# A helical minibinder on ATP synthase subunit F

The binder covered a largely hydrophobic surface on subunit F of the A-type ATP synthase from Methanococcus maripaludis, where strands and flanking helices presented aliphatic side chains and a phenylalanine. The 94-residue minibinder met this surface mainly with its third and fourth helices, while its second lay along one edge.

Target sequence: MRIGVVGDPDVVVGFRLAGLTDVYEVKSPEQAAKAIEELNNNSEIGLIITTERIGEQIRDSISGVKKIVVEVPDKNGPIVRENDPVKVLVRNAVGVDIK

Starting binder sequence: SRLERAMERLLRAIRRLNPDPLDDVVEAGEEVVRQRRGRDPETIAQNLLQLAAVVVGAYVILSSGGRPSSRAPEFREVMRAAEELLDAYEEEQQ

Structure prediction before any mutation:
Amino acid sequence: MRIGVVGDPDVVVGFRLAGLTDVYEVKSPEQAAKAIEELNNNSEIGLIITTERIGEQIRDSISGVKKIVVEVPDKNGPIVRENDPVKVLVRNAVGVDIK
Amino acid sequence: SRLERAMERLLRAIRRLNPDPLDDVVEAGEEVVRQRRGRDPETIAQNLLQLAAVVVGAYVILSSGGRPSSRAPEFREVMRAAEELLDAYEEEQQ
Repeated sequence: MRIGVVGDPDVVVGFRLAGLTDVYEVKSPEQAAKAIEELNNNSEIGLIITTERIGEQIRDSISGVKKIVVEVPDKNGPIVRENDPVKVLVRNAVGVDIK
Repeated sequence: SRLERAMERLLRAIRRLNPDPLDDVVEAGEEVVRQRRGRDPETIAQNLLQLAAVVVGAYVILSSGGRPSSRAPEFREVMRAAEELLDAYEEEQQ
């Protein structure tokens, strides 16, 4: 099973570097919705990664997806200036109390 | 089990990506795995897949002004382990 990604250029570059090939760079909600639909219809895709911003823009399209969808923060998401920003992003996503 | 091994491999890959800054994150992930008793294995696996995606995504976002390519082998190891966990998770669904 493979992992698909729908994101802005910055997110896409990183996941391509991570070796993912089913990666869609999108610049509009319409492009994002089409990419989500294509990944959802692909039987070789078991997980879809997108961003919280895209998720809010196309919530209706995502709510119909039965595959696991993970929304990662993007550059404009929850950024904390006082602590390690990586820790904050992960703490919010996992929902556990970490130091 | 295959699922448990895949979860442990994913946590190990995440620790290799950035052991010092992610120490608390990895410890939290290991605690989630250890406390799987009384929790649904599907939920634990989903949380770990989310952790992997968020960690890689966070590194990419924070490095977008720089050159994240120096960490590409570590990113690949994390995502490969995540794909293995996804395979094990789907076998448990059958």

All structures were computed, and the changes in binding reflect a model's assessment of each predicted interface rather than measurements. Each mutant was made from, and compared with, the best design so far, called the parent sequence.

## Helix 2 and the Phe15 patch

The first mutant combined A28K in helix 2 with D87A in helix 4, and predicted affinity stayed level. Lys28 lay against target Val96, which alanine had only grazed, while Ala87 gave up the hydrogen bond from aspartate to the backbone of target Met1. That bond appeared dispensable in this combination.

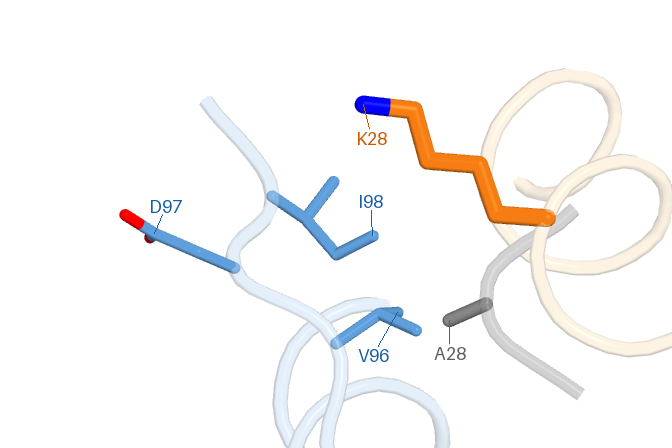
A28K is shown near target Val96, Asp97 and Ile98, with the old side chain gray, the new one orange and target residues blue. Throughout, dashed lines are the polar contacts of just the one model drawn; the text counts only contacts that most of the models share.

A28I with V56R was predicted to destabilize the complex severely. No reliable binding arrangement emerged, so the new contacts were unknown. Binder Val56, in helix 3, had rested against target Phe15. Since position 28 had just accommodated a long side chain, the likelier cause was charged arginine entering this nonpolar patch, although neither replacement was tested alone.

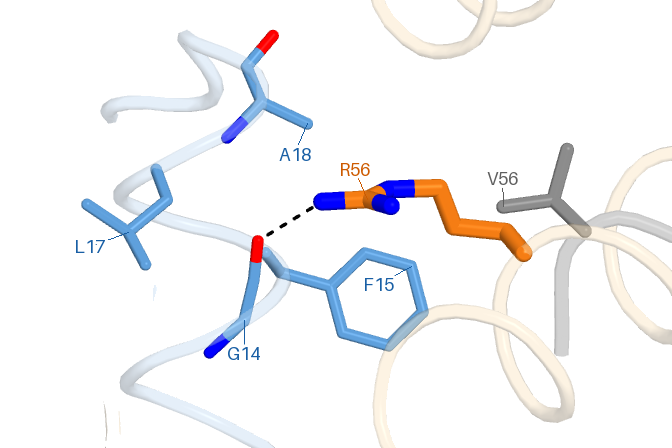
V56R is shown with target Gly14, Phe15, Leu17 and Ala18.

## Helix 3 and the surface around target Val86

Pairing V54A with Y59F left predicted affinity essentially unchanged. Binder Val54 had met target Leu89, whereas the smaller alanine only brushed target Val72. Phe59 did not maintain tyrosine's contact with target Val86. Neither original contact seemed critical.

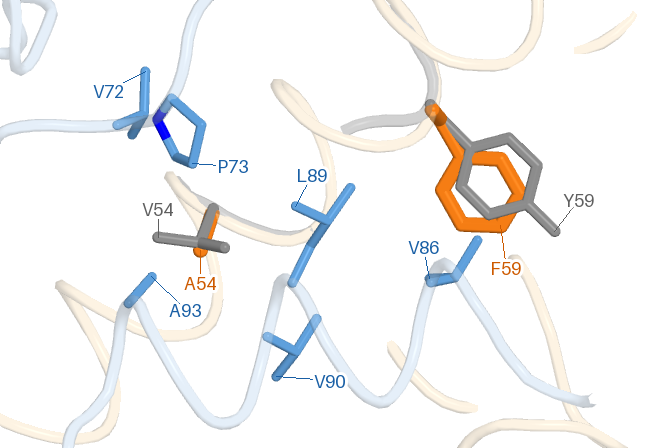
V54A and Y59F are shown with target Val72, Val86, Leu89 and Val90.

The mutant carrying V60L and L62I was also predicted to bind much like the parent sequence. Leu60 kept valine's contact with target Gly14 and reached Phe15 too, but Ile62 lost leucine's hold on target Pro85 and Val86. The gain and loss may have cancelled, or both may have mattered little.

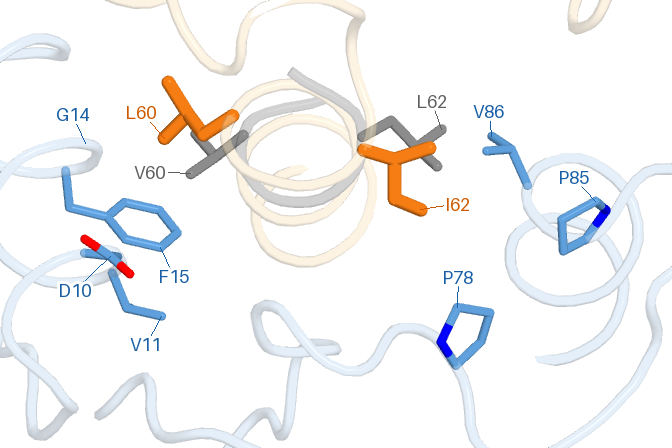
V60L and L62I are shown with target Gly14, Phe15, Pro85 and Val86.

Y59L together with L86V had no appreciable effect on predicted stability. Leu59 took over tyrosine's contact with target Val86. In helix 4, the binder's new valine still met target Met1, Gly46 and Leu47, suggesting that a smaller aliphatic group could serve there. Binder Gln50 also gained a hydrogen bond to the backbone of target Glu71.

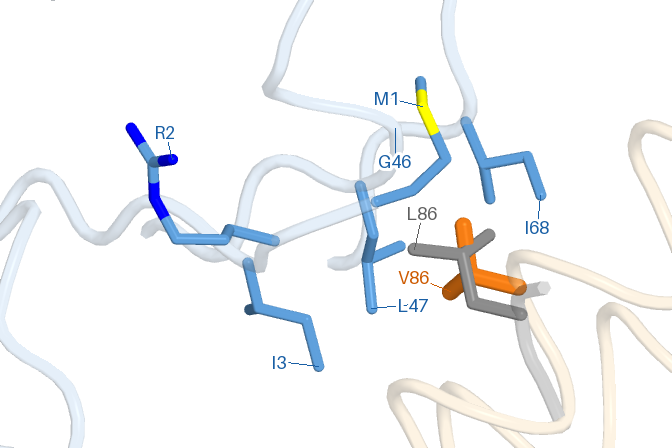
L86V is shown with target Met1, Gly46 and Leu47.

## The central helix and the polar rim

With L51F and E83Q, predicted affinity fell. Binder Leu51, in helix 3, had spanned target Val90 and Val94, but phenylalanine retained only Val90, and nearby binder residues lost contacts along the same target helix. In helix 4, Gln83 merely skimmed target Arg2 and Ile3, where glutamate had sat against Ile3. An ill-fitting ring, a looser fit at Ile3, or both could have been responsible.

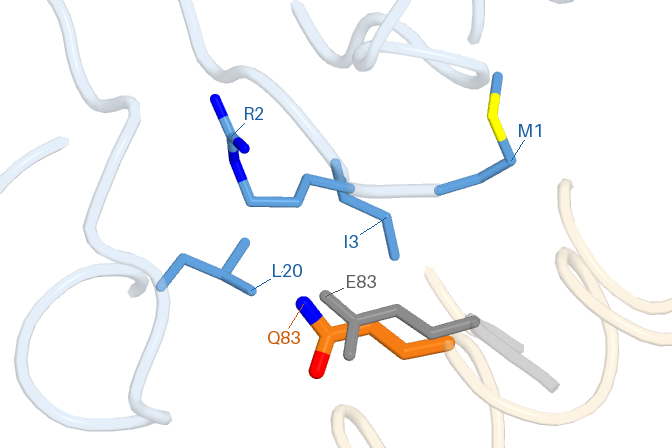
E83Q is shown with target Met1, Arg2 and Ile3.

D24E and R76T together made little difference to predicted affinity. Glu24 preserved aspartate's salt bridge to target Lys87 and extended to Ile98. In helix 4, Arg76 had hydrogen-bonded to the backbone of target Leu17, and threonine bonded to that of Ala18 instead. Both sites thus kept a polar interaction.

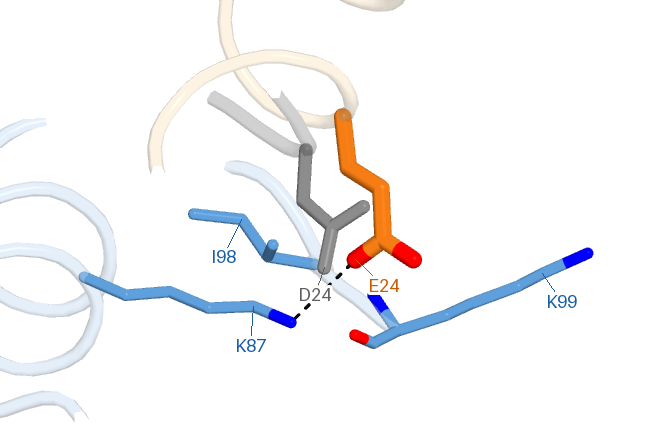
D24E is shown with target Lys87, Ile98 and Lys99.

The charge reversals D87R and E90K, late in helix 4, were predicted neither to stabilize nor to destabilize the complex. Arg87 exchanged the backbone hydrogen bond for simple contact with target Met1, and Lys90 lay against that methionine as glutamate had. This edge appeared fairly indifferent to charge.

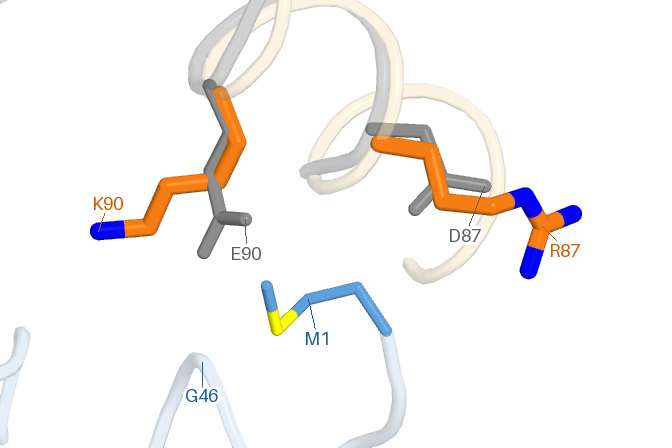
D87R and E90K are shown with target Met1 and Gly46.

## Loops and margins

Predicted affinity held steady with N47Q in helix 3 and P73G in helix 4. Neither original residue had engaged the target consistently. The longer Gln47 just reached target Val94, and Gly73 remained uninvolved, so little new interface formed.

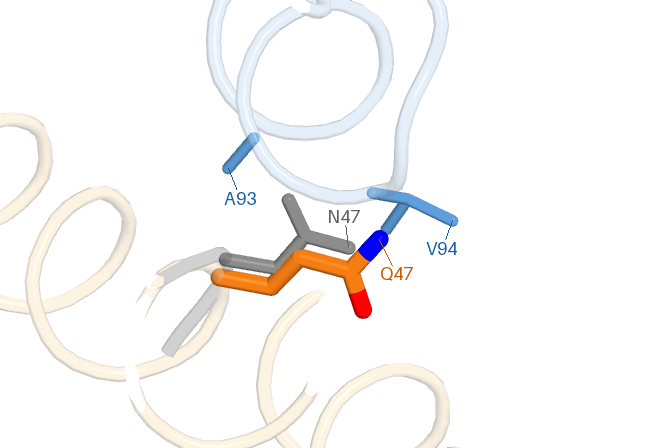
N47Q is shown with target Ala93 and Val94.

The mutant with L22E and D24L likewise matched the parent sequence in predicted stability. The binder's loop residue 22 lost its faint contact with target Val86. Leu24 could not form a salt bridge and instead leaned on target Lys87 and Ile98. Nonpolar contact may have substituted for the ion pair, which is often worth little when exposed to water. None of the replacements so far was carried forward.

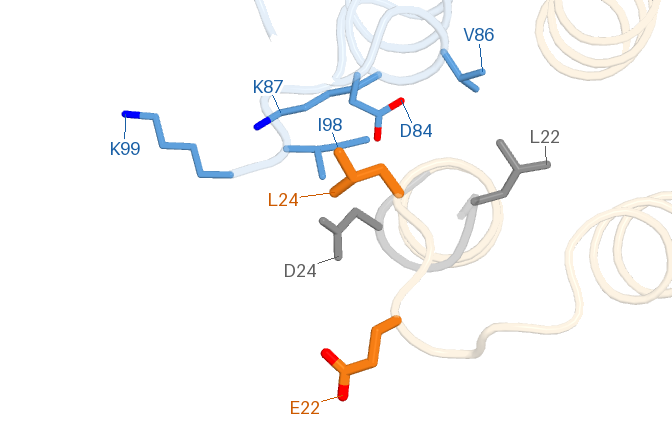
L22E and D24L are shown with target Val86, Lys87 and Ile98.

E42R with S64P was predicted to stabilize the complex. Position 42, in helix 3, made no lasting target contact with either side chain, and proline removed the slight contact between the loop's Ser64 and target Lys75. Direct contacts did not explain the gain, though proline may have stiffened the loop following helix 3. This mutant became the parent sequence.

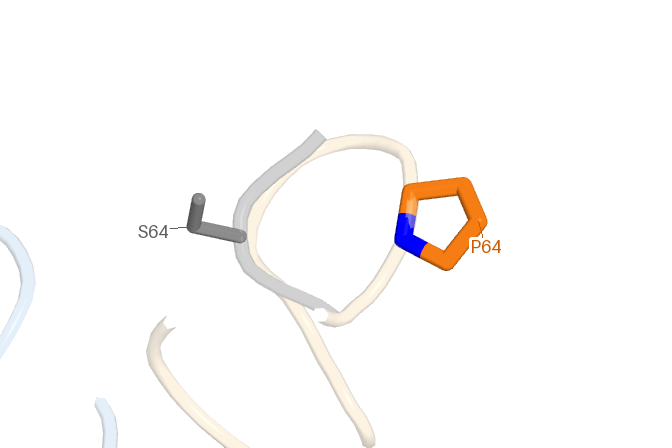
S64P is shown with the old binder laid onto the new pose and no target residue near enough to draw.

Adding R39M and F75M left predicted affinity where it was, and neither was kept. Met39, in a binder loop, grazed target Val94, which arginine had not steadily engaged. In helix 4, Met75 covered target Ala18 as phenylalanine had, suggesting that this site did not require an aromatic ring.

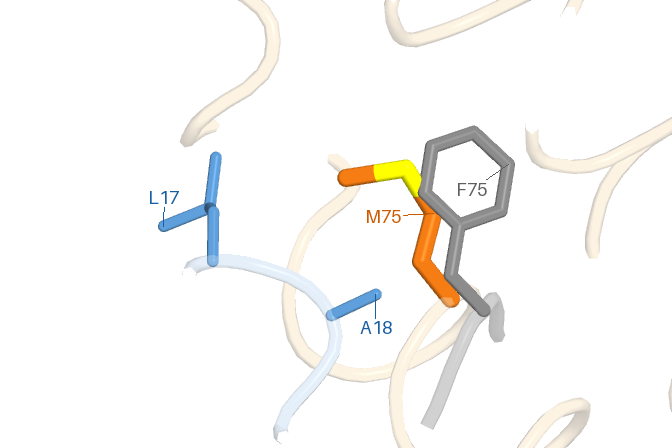
F75M is shown with target Leu17 and Ala18.

## The target's strands and their surroundings

A53P with Y89F produced no clear shift in predicted stability, and the parent sequence was retained. Pro53, in helix 3, added target Phe15 and Val70 to alanine's contact with Ile49. In helix 4, Phe89 held target Ile68 more loosely than tyrosine had, and binder Leu86 lost touch with target Leu47. Those losses, or proline's strain on a helix, may have offset the extra packing.

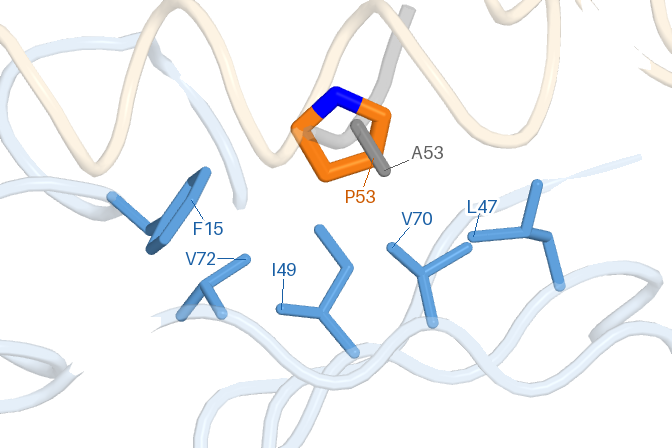
A53P is shown with target Phe15, Ile49 and Val70.

Predicted affinity fell sharply for L51V with L86F, a mutant the model could not place convincingly on the target. In the parent sequence, binder Leu51 had met target Val94, and binder Leu86 had nestled among target Met1, Ile3, Gly46 and Leu47. Valine may have been too short at 51, or phenylalanine too bulky for a site that had accepted valine. The pair was discarded without separating these possibilities.

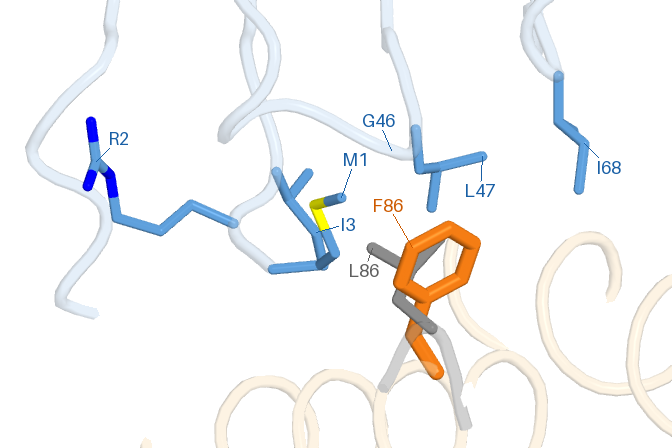
L86F is shown with target Met1, Ile3, Gly46 and Leu47.

V55I combined with E83D was predicted to destabilize the complex and was not kept. Ile55, in helix 3, met target Val90 more fully than valine had, but Asp83 only skimmed target Met1, Arg2 and Ile3. Like glutamine earlier, aspartate lacked glutamate's close contact with Ile3, despite keeping its charge. This recurrence implicated position 83, although crowding by Ile55 remained possible.

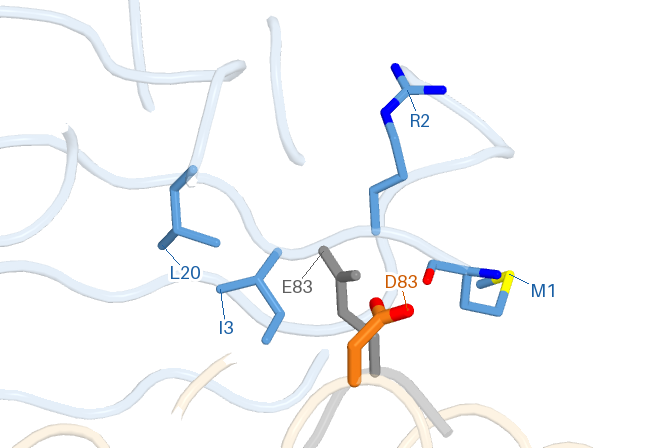
E83D is shown with target Met1, Arg2 and Ile3.

With P21A and Q50H, predicted affinity rose, and both were carried forward. The binder's loop position 21 had no stable target contact before or after. In helix 3, His50 kept glutamine's contact with target Val70 but hydrogen-bonded to the backbone of Glu71 instead of Ala93. A rigid ring may suit that strand edge. However, Gln50 had once bonded there in a mutant with no predicted gain, and an indirect effect of Ala21 could not be excluded.

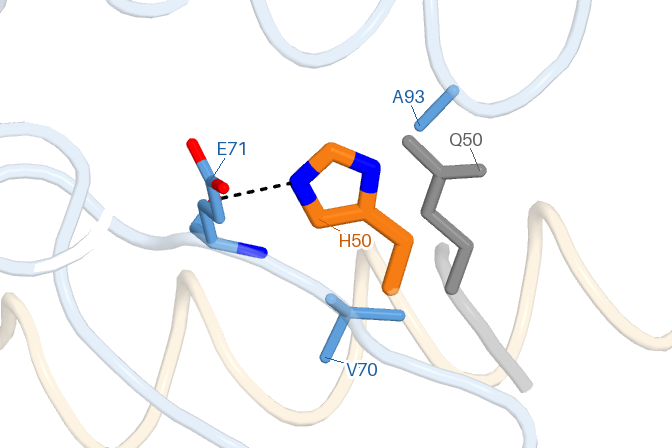
Q50H is shown with target Val70, Glu71 and Ala93.

## The interface as a whole

The best design carried P21A, E42R, Q50H and S64P. Its interface was modelled with confidence, and its predicted affinity exceeded that of the starting binder.

Final binder sequence: SRLERAMERLLRAIRRLNPDALDDVVEAGEEVVRQRRGRDPRTIAQNLLHLAAVVVGAYVILSPGGRPSSRAPEFREVMRAAEELLDAYEEEQQ

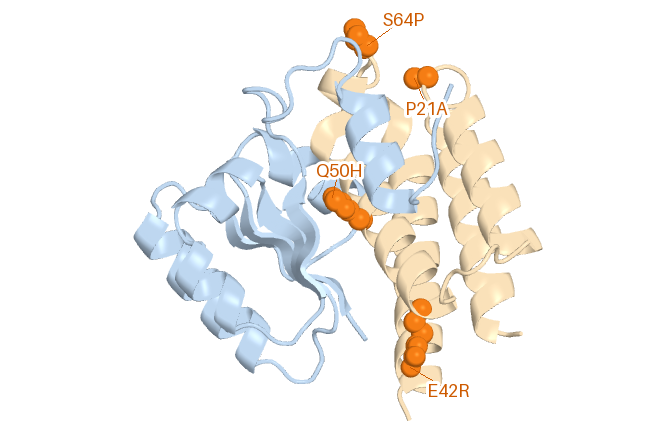
The final complex is shown with the target pale blue, the binder pale orange and side chains that differ from the start as orange spheres.

The predictions favored a nonpolar core of closely fitted side chains. On binder helix 3, this meant leucine at 51 against target Val90, a compact residue at 53 over target Ile49, and valine at 56 against target Phe15. On helix 4, it meant a hydrophobic group at 75 over target Ala18, the unvaried Met79 among target Ile3, Phe15, Ala18 and Leu20, and leucine or valine at 86 beside target Leu47.

Among polar residues, the predictions favored histidine at binder position 50, by target Val70 and the Glu71 backbone, and glutamate at 83, against target Ile3. Binder positions 24, 76, 87 and 90 tolerated quite different chemistry, while Ala21, Arg42 and Pro64 accompanied predicted gains without steady target contact. Because replacements came in pairs, the cautions remain inferences: the predictions argued against arginine at 56, an aromatic ring at 86, and replacing Leu51 or Glu83 even with similar residues.